User: A leucine on a short helix, with lysines and acidic residues nearby, marks this site on small ribosomal subunit protein eS6. The binder is a nanobody.

Target sequence: MAFKIVISEPKSKKAWQIEKDAPSLIGKKIGEKIDGSLIGLSGFTLQITGGSDKEGFPMRYDLDGVARKKALLTKGVGFRGTKKIRKVKYKVKGMRKRKYIRGNTVSDSIIQVNLKVVEGEGDIPVILGIPPKEKKEEPKPEEKPKEEQKPKEEPKKEGE

Starting nanobody: QVQLQESGGGLVQAGGSLRLSCAASGSTLGSNWDGWYRQAPGKEREFVAAIFSLGNTYYRDSVKGRFTISRDNAKNTVYLQMNSLKPEDTAVYYCAAEVLRRDYSKAYWGQGTQVTVSS

Predicted structure:
């Protein structure tokens, strides 16, 4: 039951990612608070804010359960078609696509769980043993899929 | 006040078996999940096995098929049966229990019991 766990610290606006075998997350839903000692952050209280299933579909707080369901495409334009005119890309085929979403409950179909710090003090990357980076940057808090993940994979992917 | 007390650790030869017990006081086990973690010297504490309130179980891949977790609700005790032990199973084993409160859960830990597997 390994999960990719993204830990956000709102007061510093930083985020970190670890991978942990954490079956204690199974059955919990978005909004629940958990004891951080179960993932190596003793003294912290964390809250589940979201996640993604193994196919990359996001969890929604307002859909009870563990199941994946199709959602209307009316706003999640996440991927609209990119159209090439004269070798220039606009936006992409979001329109020919139905959006699947996942319920708000963590299950063994989930691969990523997003947590935020609610209470606790300490140097999170040191406590978790996250290697120091060379410079200034956060390890890409790509849970806002698609604004600061500038590598070029989805600069205009706005499906948040 | 929740307290967890492990017992059953010790020295055993490779291929042998050991049964760990974790008795709880101050709260009833099985509120959410109960389980076992372990920590070898110089390594991070790692998950081993868990049993949830409905009886479903989860295991670390490296122990699946060799270890079995169970819970006796009448004795408020959770067990870890460890078979086919290997030297790499040598560690301090910690009992953990998650106790639900309203919209938040708290984890409690035992003091740990040493398991040493000699070749």
């Amino acid at each position: 039951m390994a999960f990719k766990i993204v830990i956000s610290e709102p007061k510093s606006k930083k985020a970190w990612q670890i991978e942990k075998d954490a079956p204690s997350l199974i059955g919990k839903k978005i909004g629940e608070k958990i004891d951080g000692s179960l993932i190596g952050l003793s003294g912290f209280t964390l809250q589940i804010t979201g996640g993604s299933d193994k196919e990359g579909f996001p969890m929604r707080y307002d859909l009870d359960g563990v199941a994946r369901k199709k959602a209307l495409l009316t706003k999640g334009v996440g991927f609209r078609g990119t159209k090439k005119i004269r070798k220039v890309k606009y936006k992409v085929k979001g329109m020919r696509k139905r959006k699947y979403i996942r319920g708000n409950t963590v299950s063994d179909s989930i691969i990523q769980v997003n947590l935020k710090v609610v209470e606790g003090e300490g140097d999170i990357p040191v406590i978790l043993g996250i290697p120091p980076k060379e410079k200034k940057e956060e390890p890409k808090p790509e849970e806002k899929p698609k604004e600061e993940q500038k590598p070029k994979e989805e600069p205009k992917k706005e499906g948040e | 006040q929740v307290q967890l007390q492990e017992s059953g650790g010790g020295l055993v030869q490779a291929g042998g078996s050991l049964r760990l017990s974790c008795a709880a006081s101050g709260s009833t086990l099985g509120s959410n999940w109960d389980g076992w973690y372990r920590q070898a010297p110089g390594k991070e504490r790692e998950f081993v096995a868990a049993i949830f309130s409905l009886g479903n179980t989860y295991y670390r891949d490296s122990v699946k098929g060799r270890f079995t977790i169970s819970r006796d609700n009448a004795k408020n005790t959770v067990y870890l049966q460890m078979n086919s032990l290997k030297p790499e199973d040598t560690a301090v084993y910690y009992c953990a229990a998650e106790v639900l409160r309203r919209d938040y859960s708290k984890a409690y830990w035992g003091q740990g019991t040493q398991v040493t597997v000699s070749s």

How do they meet?

Reply: That leucine is target Leu38, and the binder surrounds it with Trp33, Ala107 and Trp109. Binder Glu44, Glu98 and Lys106 form salt bridges with target Lys20, Lys28 and Asp35, respectively. Numbering runs sequentially along each chain, without an antibody scheme. All structures and binding changes here are computational predictions, not measurements.

User: With the starting design as the incumbent, what does Ala107→Gly in CDR3 do?

Reply: Computed binding goes down sharply. Binder Ala107 rests against target Asp35 and Leu38, and its backbone hydrogen-bonds to Asp35. The variant cannot be placed reliably, perhaps because glycine removes the methyl group and loosens the backbone.

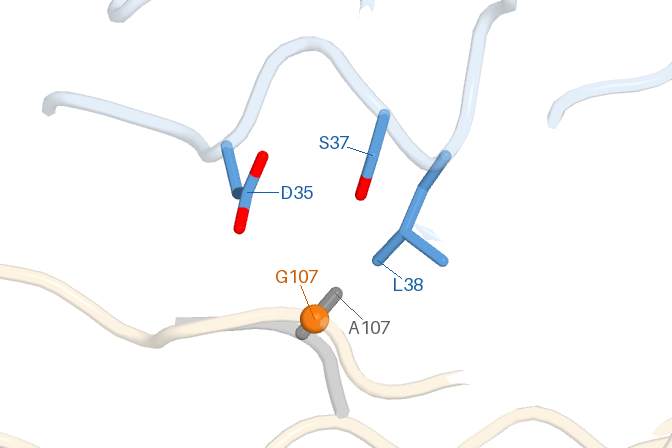
Ala107→Gly is shown with the old side chain in gray, the new residue in orange, and target Asp35, Ser37 and Leu38 in blue. Throughout, dashed lines are the polar contacts of just the one model drawn; the discussion ignores those that don't recur across predictions.

User: What about Tyr58→Phe/Ala107→Tyr, in CDR2 and CDR3?

Reply: The calculation strongly disfavors it and finds no dependable pose. In the incumbent, binder Tyr58 lies against target Met1, Pro23 and Ile26. Phenylalanine keeps that ring, whereas tyrosine may overfill the alanine's space, but the pair does not separate these effects.

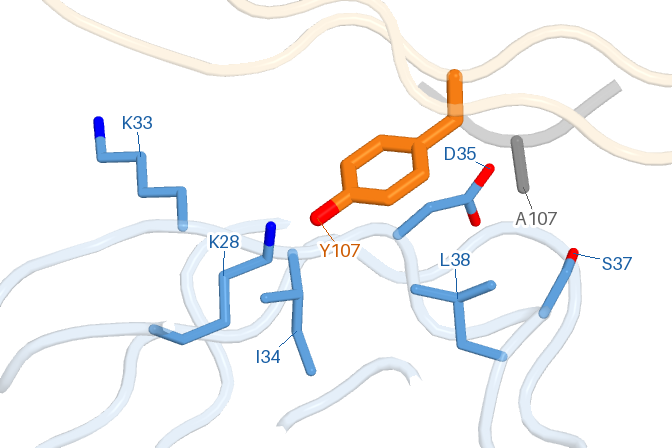
Ala107→Tyr is shown with target Lys33, Ile34, Asp35 and Leu38.

User: And Ala107→Asn alone?

Reply: It underperforms badly in silico, again without a trustworthy pose. A larger, polar amide plausibly fits poorly beside target Leu38. Together, the variants at binder position 107 suggest a snug space suited to a methyl group, and alanine stays.

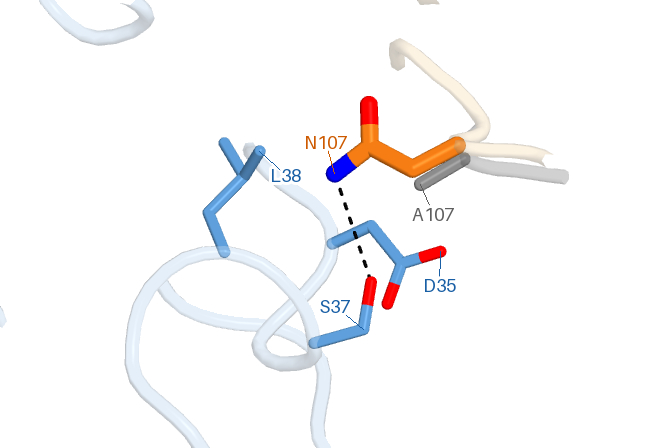
Ala107→Asn appears beside target Asp35, Ser37 and Leu38.

User: How does Asp103→Thr/Tyr104→Lys in CDR3 fare?

Reply: Computed binding is about level, so the incumbent stays. Both original residues only graze target Lys33. In the variant, binder Thr103 and Ser105 form backbone hydrogen bonds with the Lys33 backbone, and binder Lys104 lies against target Lys33 and Thr45. The contacts do not explain why this closer fit brings no gain.

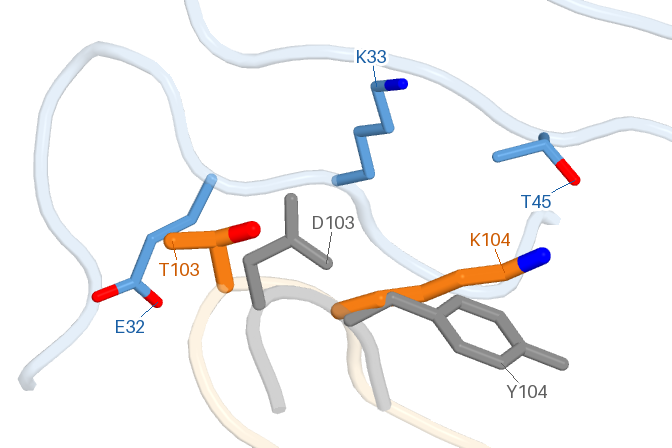
Asp103→Thr/Tyr104→Lys is shown with target Glu32, Lys33 and Thr45.

User: What happens with Leu100→Arg, in the same loop?

Reply: The modelled interface improves greatly, and this variant becomes the incumbent. Binder Leu100 has no lasting contact, whereas arginine forms a salt bridge with target Glu32, hydrogen-bonds to the Gly27 backbone and lies along Lys28. Its long chain and positive, hydrogen-donating tip appear well matched to this patch.

The binder backbone also gains hydrogen bonds to the target backbone, from Asp103 to Lys33 and from Ser105 to Lys33 and Asp35. This suggests that arginine helps settle CDR3 along the target strand.

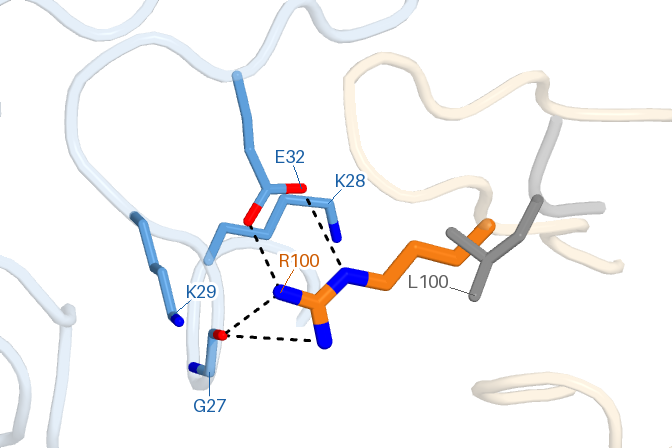
Leu100→Arg is shown with target Gly27, Lys28, Lys29 and Glu32.

User: What does Glu98→Ile/Arg100→Asn do to that CDR3?

Reply: Computed binding drops steeply, and no reliable pose emerges. Isoleucine cannot replace binder Glu98's salt bridge to target Lys28, and asparagine lacks arginine's charge and reach toward target Glu32. Either loss could be responsible.

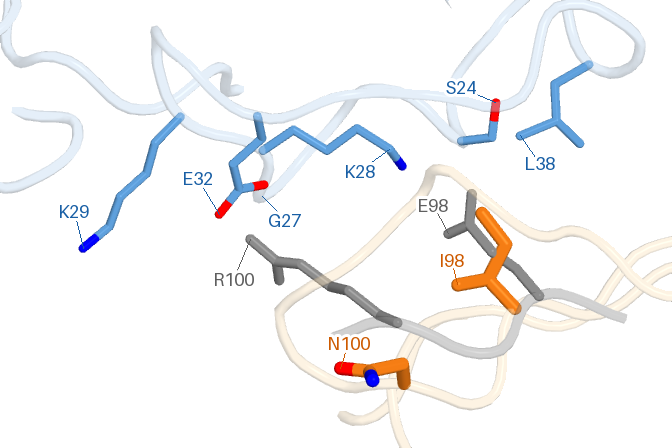
Glu98→Ile/Arg100→Asn appears with target Gly27, Lys28, Glu32 and Leu38.

User: And Arg100→Trp/Asp103→Glu?

Reply: This pair is heavily disfavored by the calculation. Binder Trp100 leans on target Glu32, but the salt bridge and the contacts with target Gly27 and Lys28 disappear. Binder Glu103 keeps the backbone hydrogen bond to target Lys33, so losing arginine is the likelier cause.

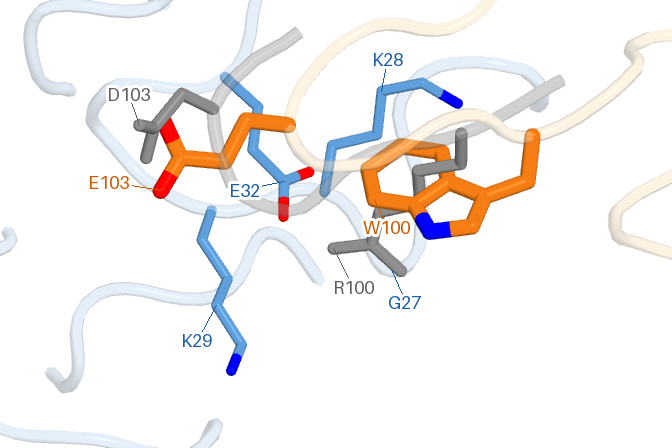
Arg100→Trp/Asp103→Glu is shown with target Gly27, Lys28 and Glu32.

User: How about Arg100→Leu/Arg102→Pro, both in CDR3?

Reply: The modelled interface deteriorates, and the incumbent stays. Leucine gives up binder Arg100's hold on target Gly27, Lys28 and Glu32, while proline loses binder Arg102's faint contact with Glu32. The return to leucine could account for the decline, leaving proline's effect unclear.

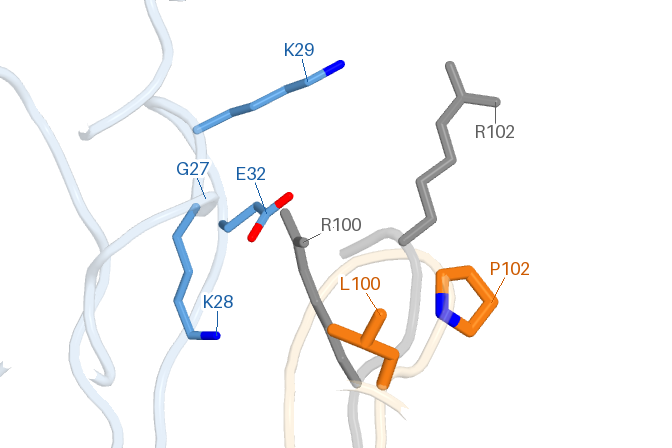
Arg100→Leu/Arg102→Pro appears with target Gly27, Lys28 and Glu32.

User: What does Leu29→Ser in CDR1 do?

Reply: Computed binding goes up, and Ser29 joins Arg100 in the incumbent. Neither leucine nor serine touches the target consistently, so contacts do not explain the gain. An effect on the shape of CDR1 is one possibility.

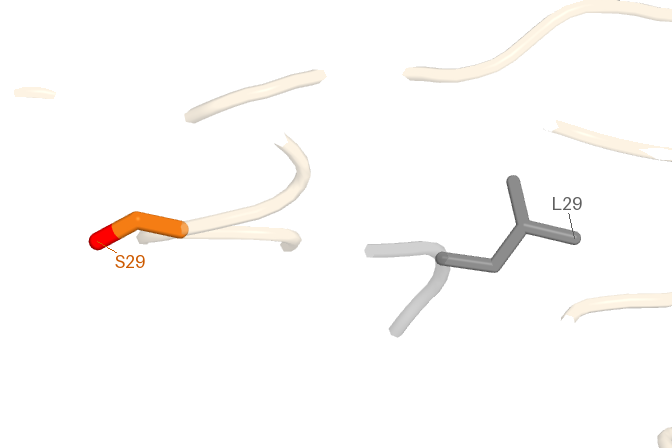
Leu29→Ser is shown with the old binder laid onto the new pose and no target residue close enough to draw.

User: What about Trp33→Asp/Arg100→Asp, in CDR1 and CDR3?

Reply: It underperforms severely in silico and has no credible placement. Binder Trp33 covers target Ser24 and Leu38, a job for which a small, charged aspartate seems ill suited. Binder Asp100 may also repel target Glu32. The mutations' separate costs are unknown.

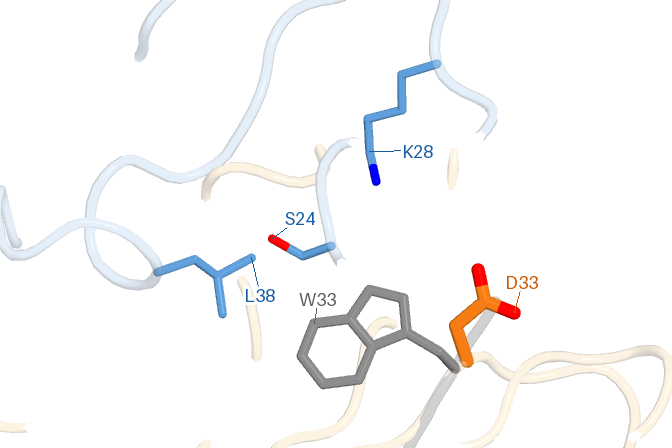
Trp33→Asp is shown with target Ser24, Lys28 and Leu38, with the variant laid onto the earlier design's pose.

User: And Tyr59→Arg in CDR2?

Reply: The calculation is essentially indifferent, so tyrosine stays. Neither side chain engages the target steadily, which suggests that the added positive charge has no partner here.

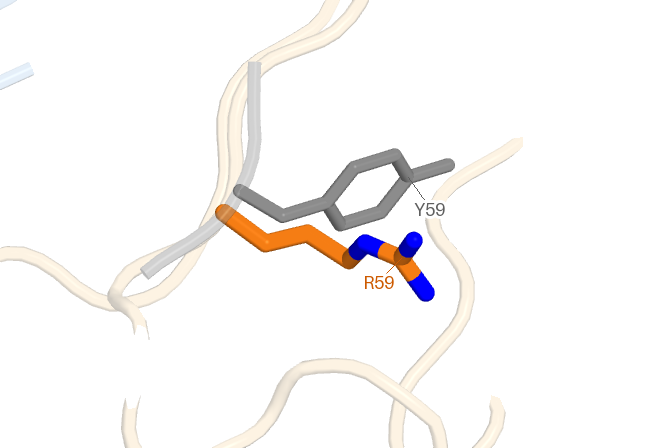
Tyr59→Arg is shown with no target residue near enough to draw.

User: How does Asn32→Ser/Arg100→Leu, in CDR1 and CDR3, compare?

Reply: Computed binding falls far below the incumbent's. Serine loses binder Asn32's glancing contact with target Lys28, and leucine again gives up the arginine's interactions. Binder Tyr58 picks up target Met1, apparently without compensating. The earlier single mutation at position 100 points to arginine's loss as the main cost, though serine may contribute.

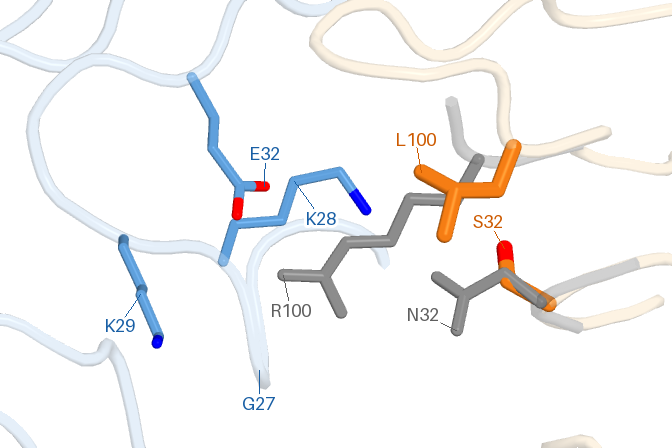
Asn32→Ser/Arg100→Leu appears with target Gly27, Lys28 and Glu32.

User: What does Tyr58→Phe do by itself?

Reply: The modelled interface holds about steady, and the incumbent keeps tyrosine. Either ring sits against target Pro23 and Ile26, so the hydroxyl seems dispensable. This also implicates Ala107→Tyr in the earlier paired variant, although the background differs.

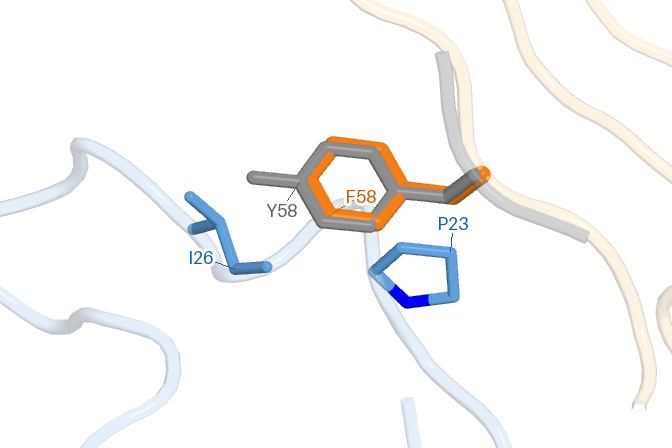
Tyr58→Phe is shown beside target Pro23 and Ile26.

User: And Tyr58→Trp/Glu98→Asp?

Reply: The modelled interface deteriorates drastically, leaving no convincing pose. Tryptophan may be too bulky beside target Pro23 and Ile26, or aspartate too short to reach target Lys28. Both mutations preserve chemical class, yet the pair is not tolerated.

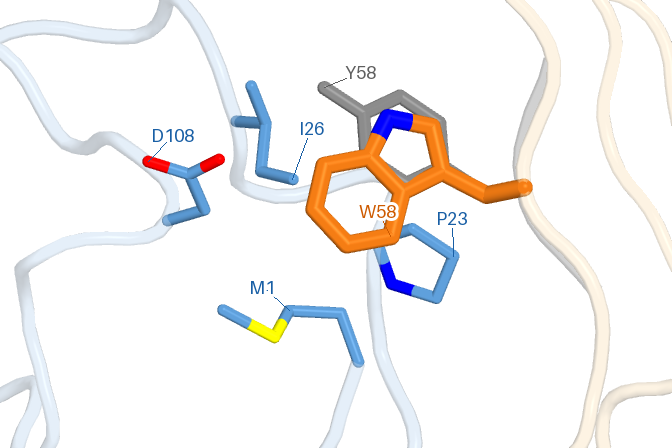
Tyr58→Trp appears near target Met1, Pro23 and Ile26, with the variant laid onto the earlier design's pose.

User: What comes of Trp33→Phe/Leu54→Asn, in CDR1 and CDR2?

Reply: It outperforms the incumbent in silico, and both mutations carry forward. Binder Phe33 meets target Pro23 and Ser24, where tryptophan meets Ser24 and Leu38, and binder Glu98 now rests against Leu38. Binder position 54 has no persistent contact before or after. The smaller ring may seat better, but neither mutation can be credited alone.

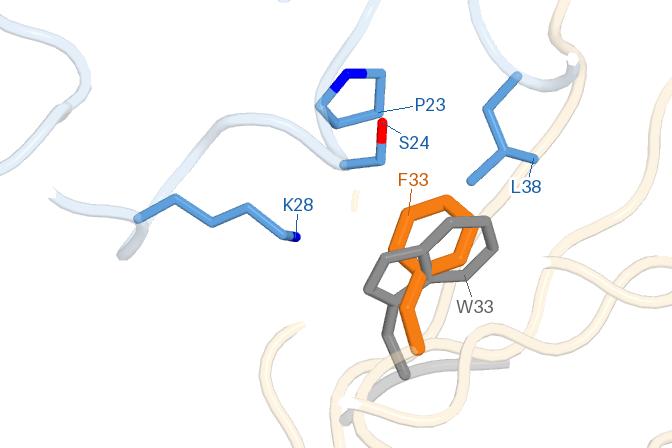
Trp33→Phe is shown with target Pro23, Ser24, Lys28 and Leu38.

User: What about Ala96→Leu/Arg100→Gln in CDR3?

Reply: The calculation disfavors it, so neither mutation is kept. Binder Leu96 presses against target Leu38, which alanine only brushes, but binder framework Tyr37 loses its own contact there. Binder Gln100 merely skims target Lys28 and Glu32. The variant seems to exchange one nonpolar contact for another while surrendering arginine's salt bridge and hydrogen bond.

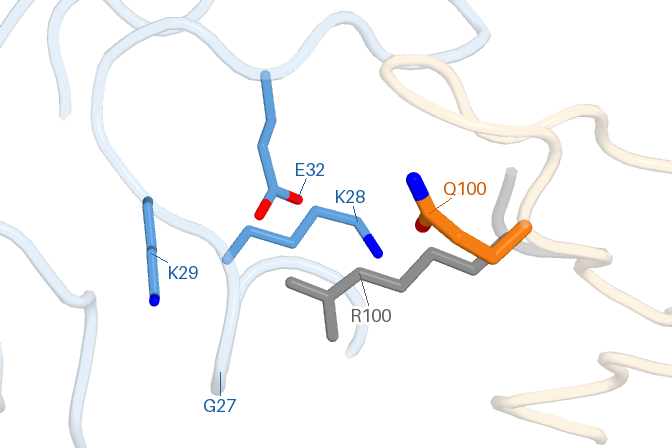
Arg100→Gln appears with target Gly27, Lys28 and Glu32.

User: Which design ranks highest overall?

Reply: The one carrying Leu29→Ser/Trp33→Phe/Leu54→Asn/Leu100→Arg. Its computed binding is far above the starting design's, and its interface is predicted with confidence.

Final nanobody: QVQLQESGGGLVQAGGSLRLSCAASGSTSGSNFDGWYRQAPGKEREFVAAIFSNGNTYYRDSVKGRFTISRDNAKNTVYLQMNSLKPEDTAVYYCAAEVRRRDYSKAYWGQGTQVTVSS

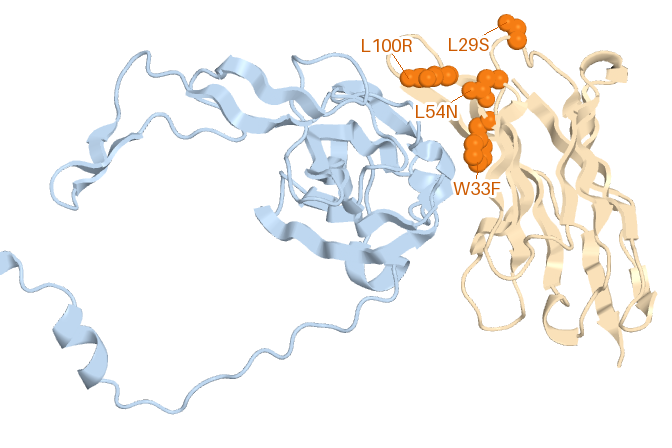
The whole final complex is shown with the target in pale blue, the binder in pale orange and the side chains that differ from the start as orange spheres.

User: What does this target want from a binder?

Reply: The predictions favor matched charges with enough reach. The clearest case is binder Arg100, spanning target Gly27, Lys28 and Glu32. Binder Glu98, Glu44 and Lys106 pair with target Lys28, Lys20 and Asp35, though no variant isolates those bridges. The binder backbone at Asp103 and Ser105 follows the target strand, with Tyr104 against target Lys33 and Thr45.

They also favor closely sized packing. Binder Ala107 sits at target Leu38 alongside framework Tyr37 and Trp109. The binder's aromatic Phe33, Phe47 and Tyr58 gather around target Pro23, and phenylalanine serves about equally at 58.

The calculation argues against replacing binder Arg100, or putting glycine or larger residues at 107. On the weaker evidence of paired mutations, it also discourages a shorter or uncharged residue at 98, aspartate at 33 and tryptophan at 58.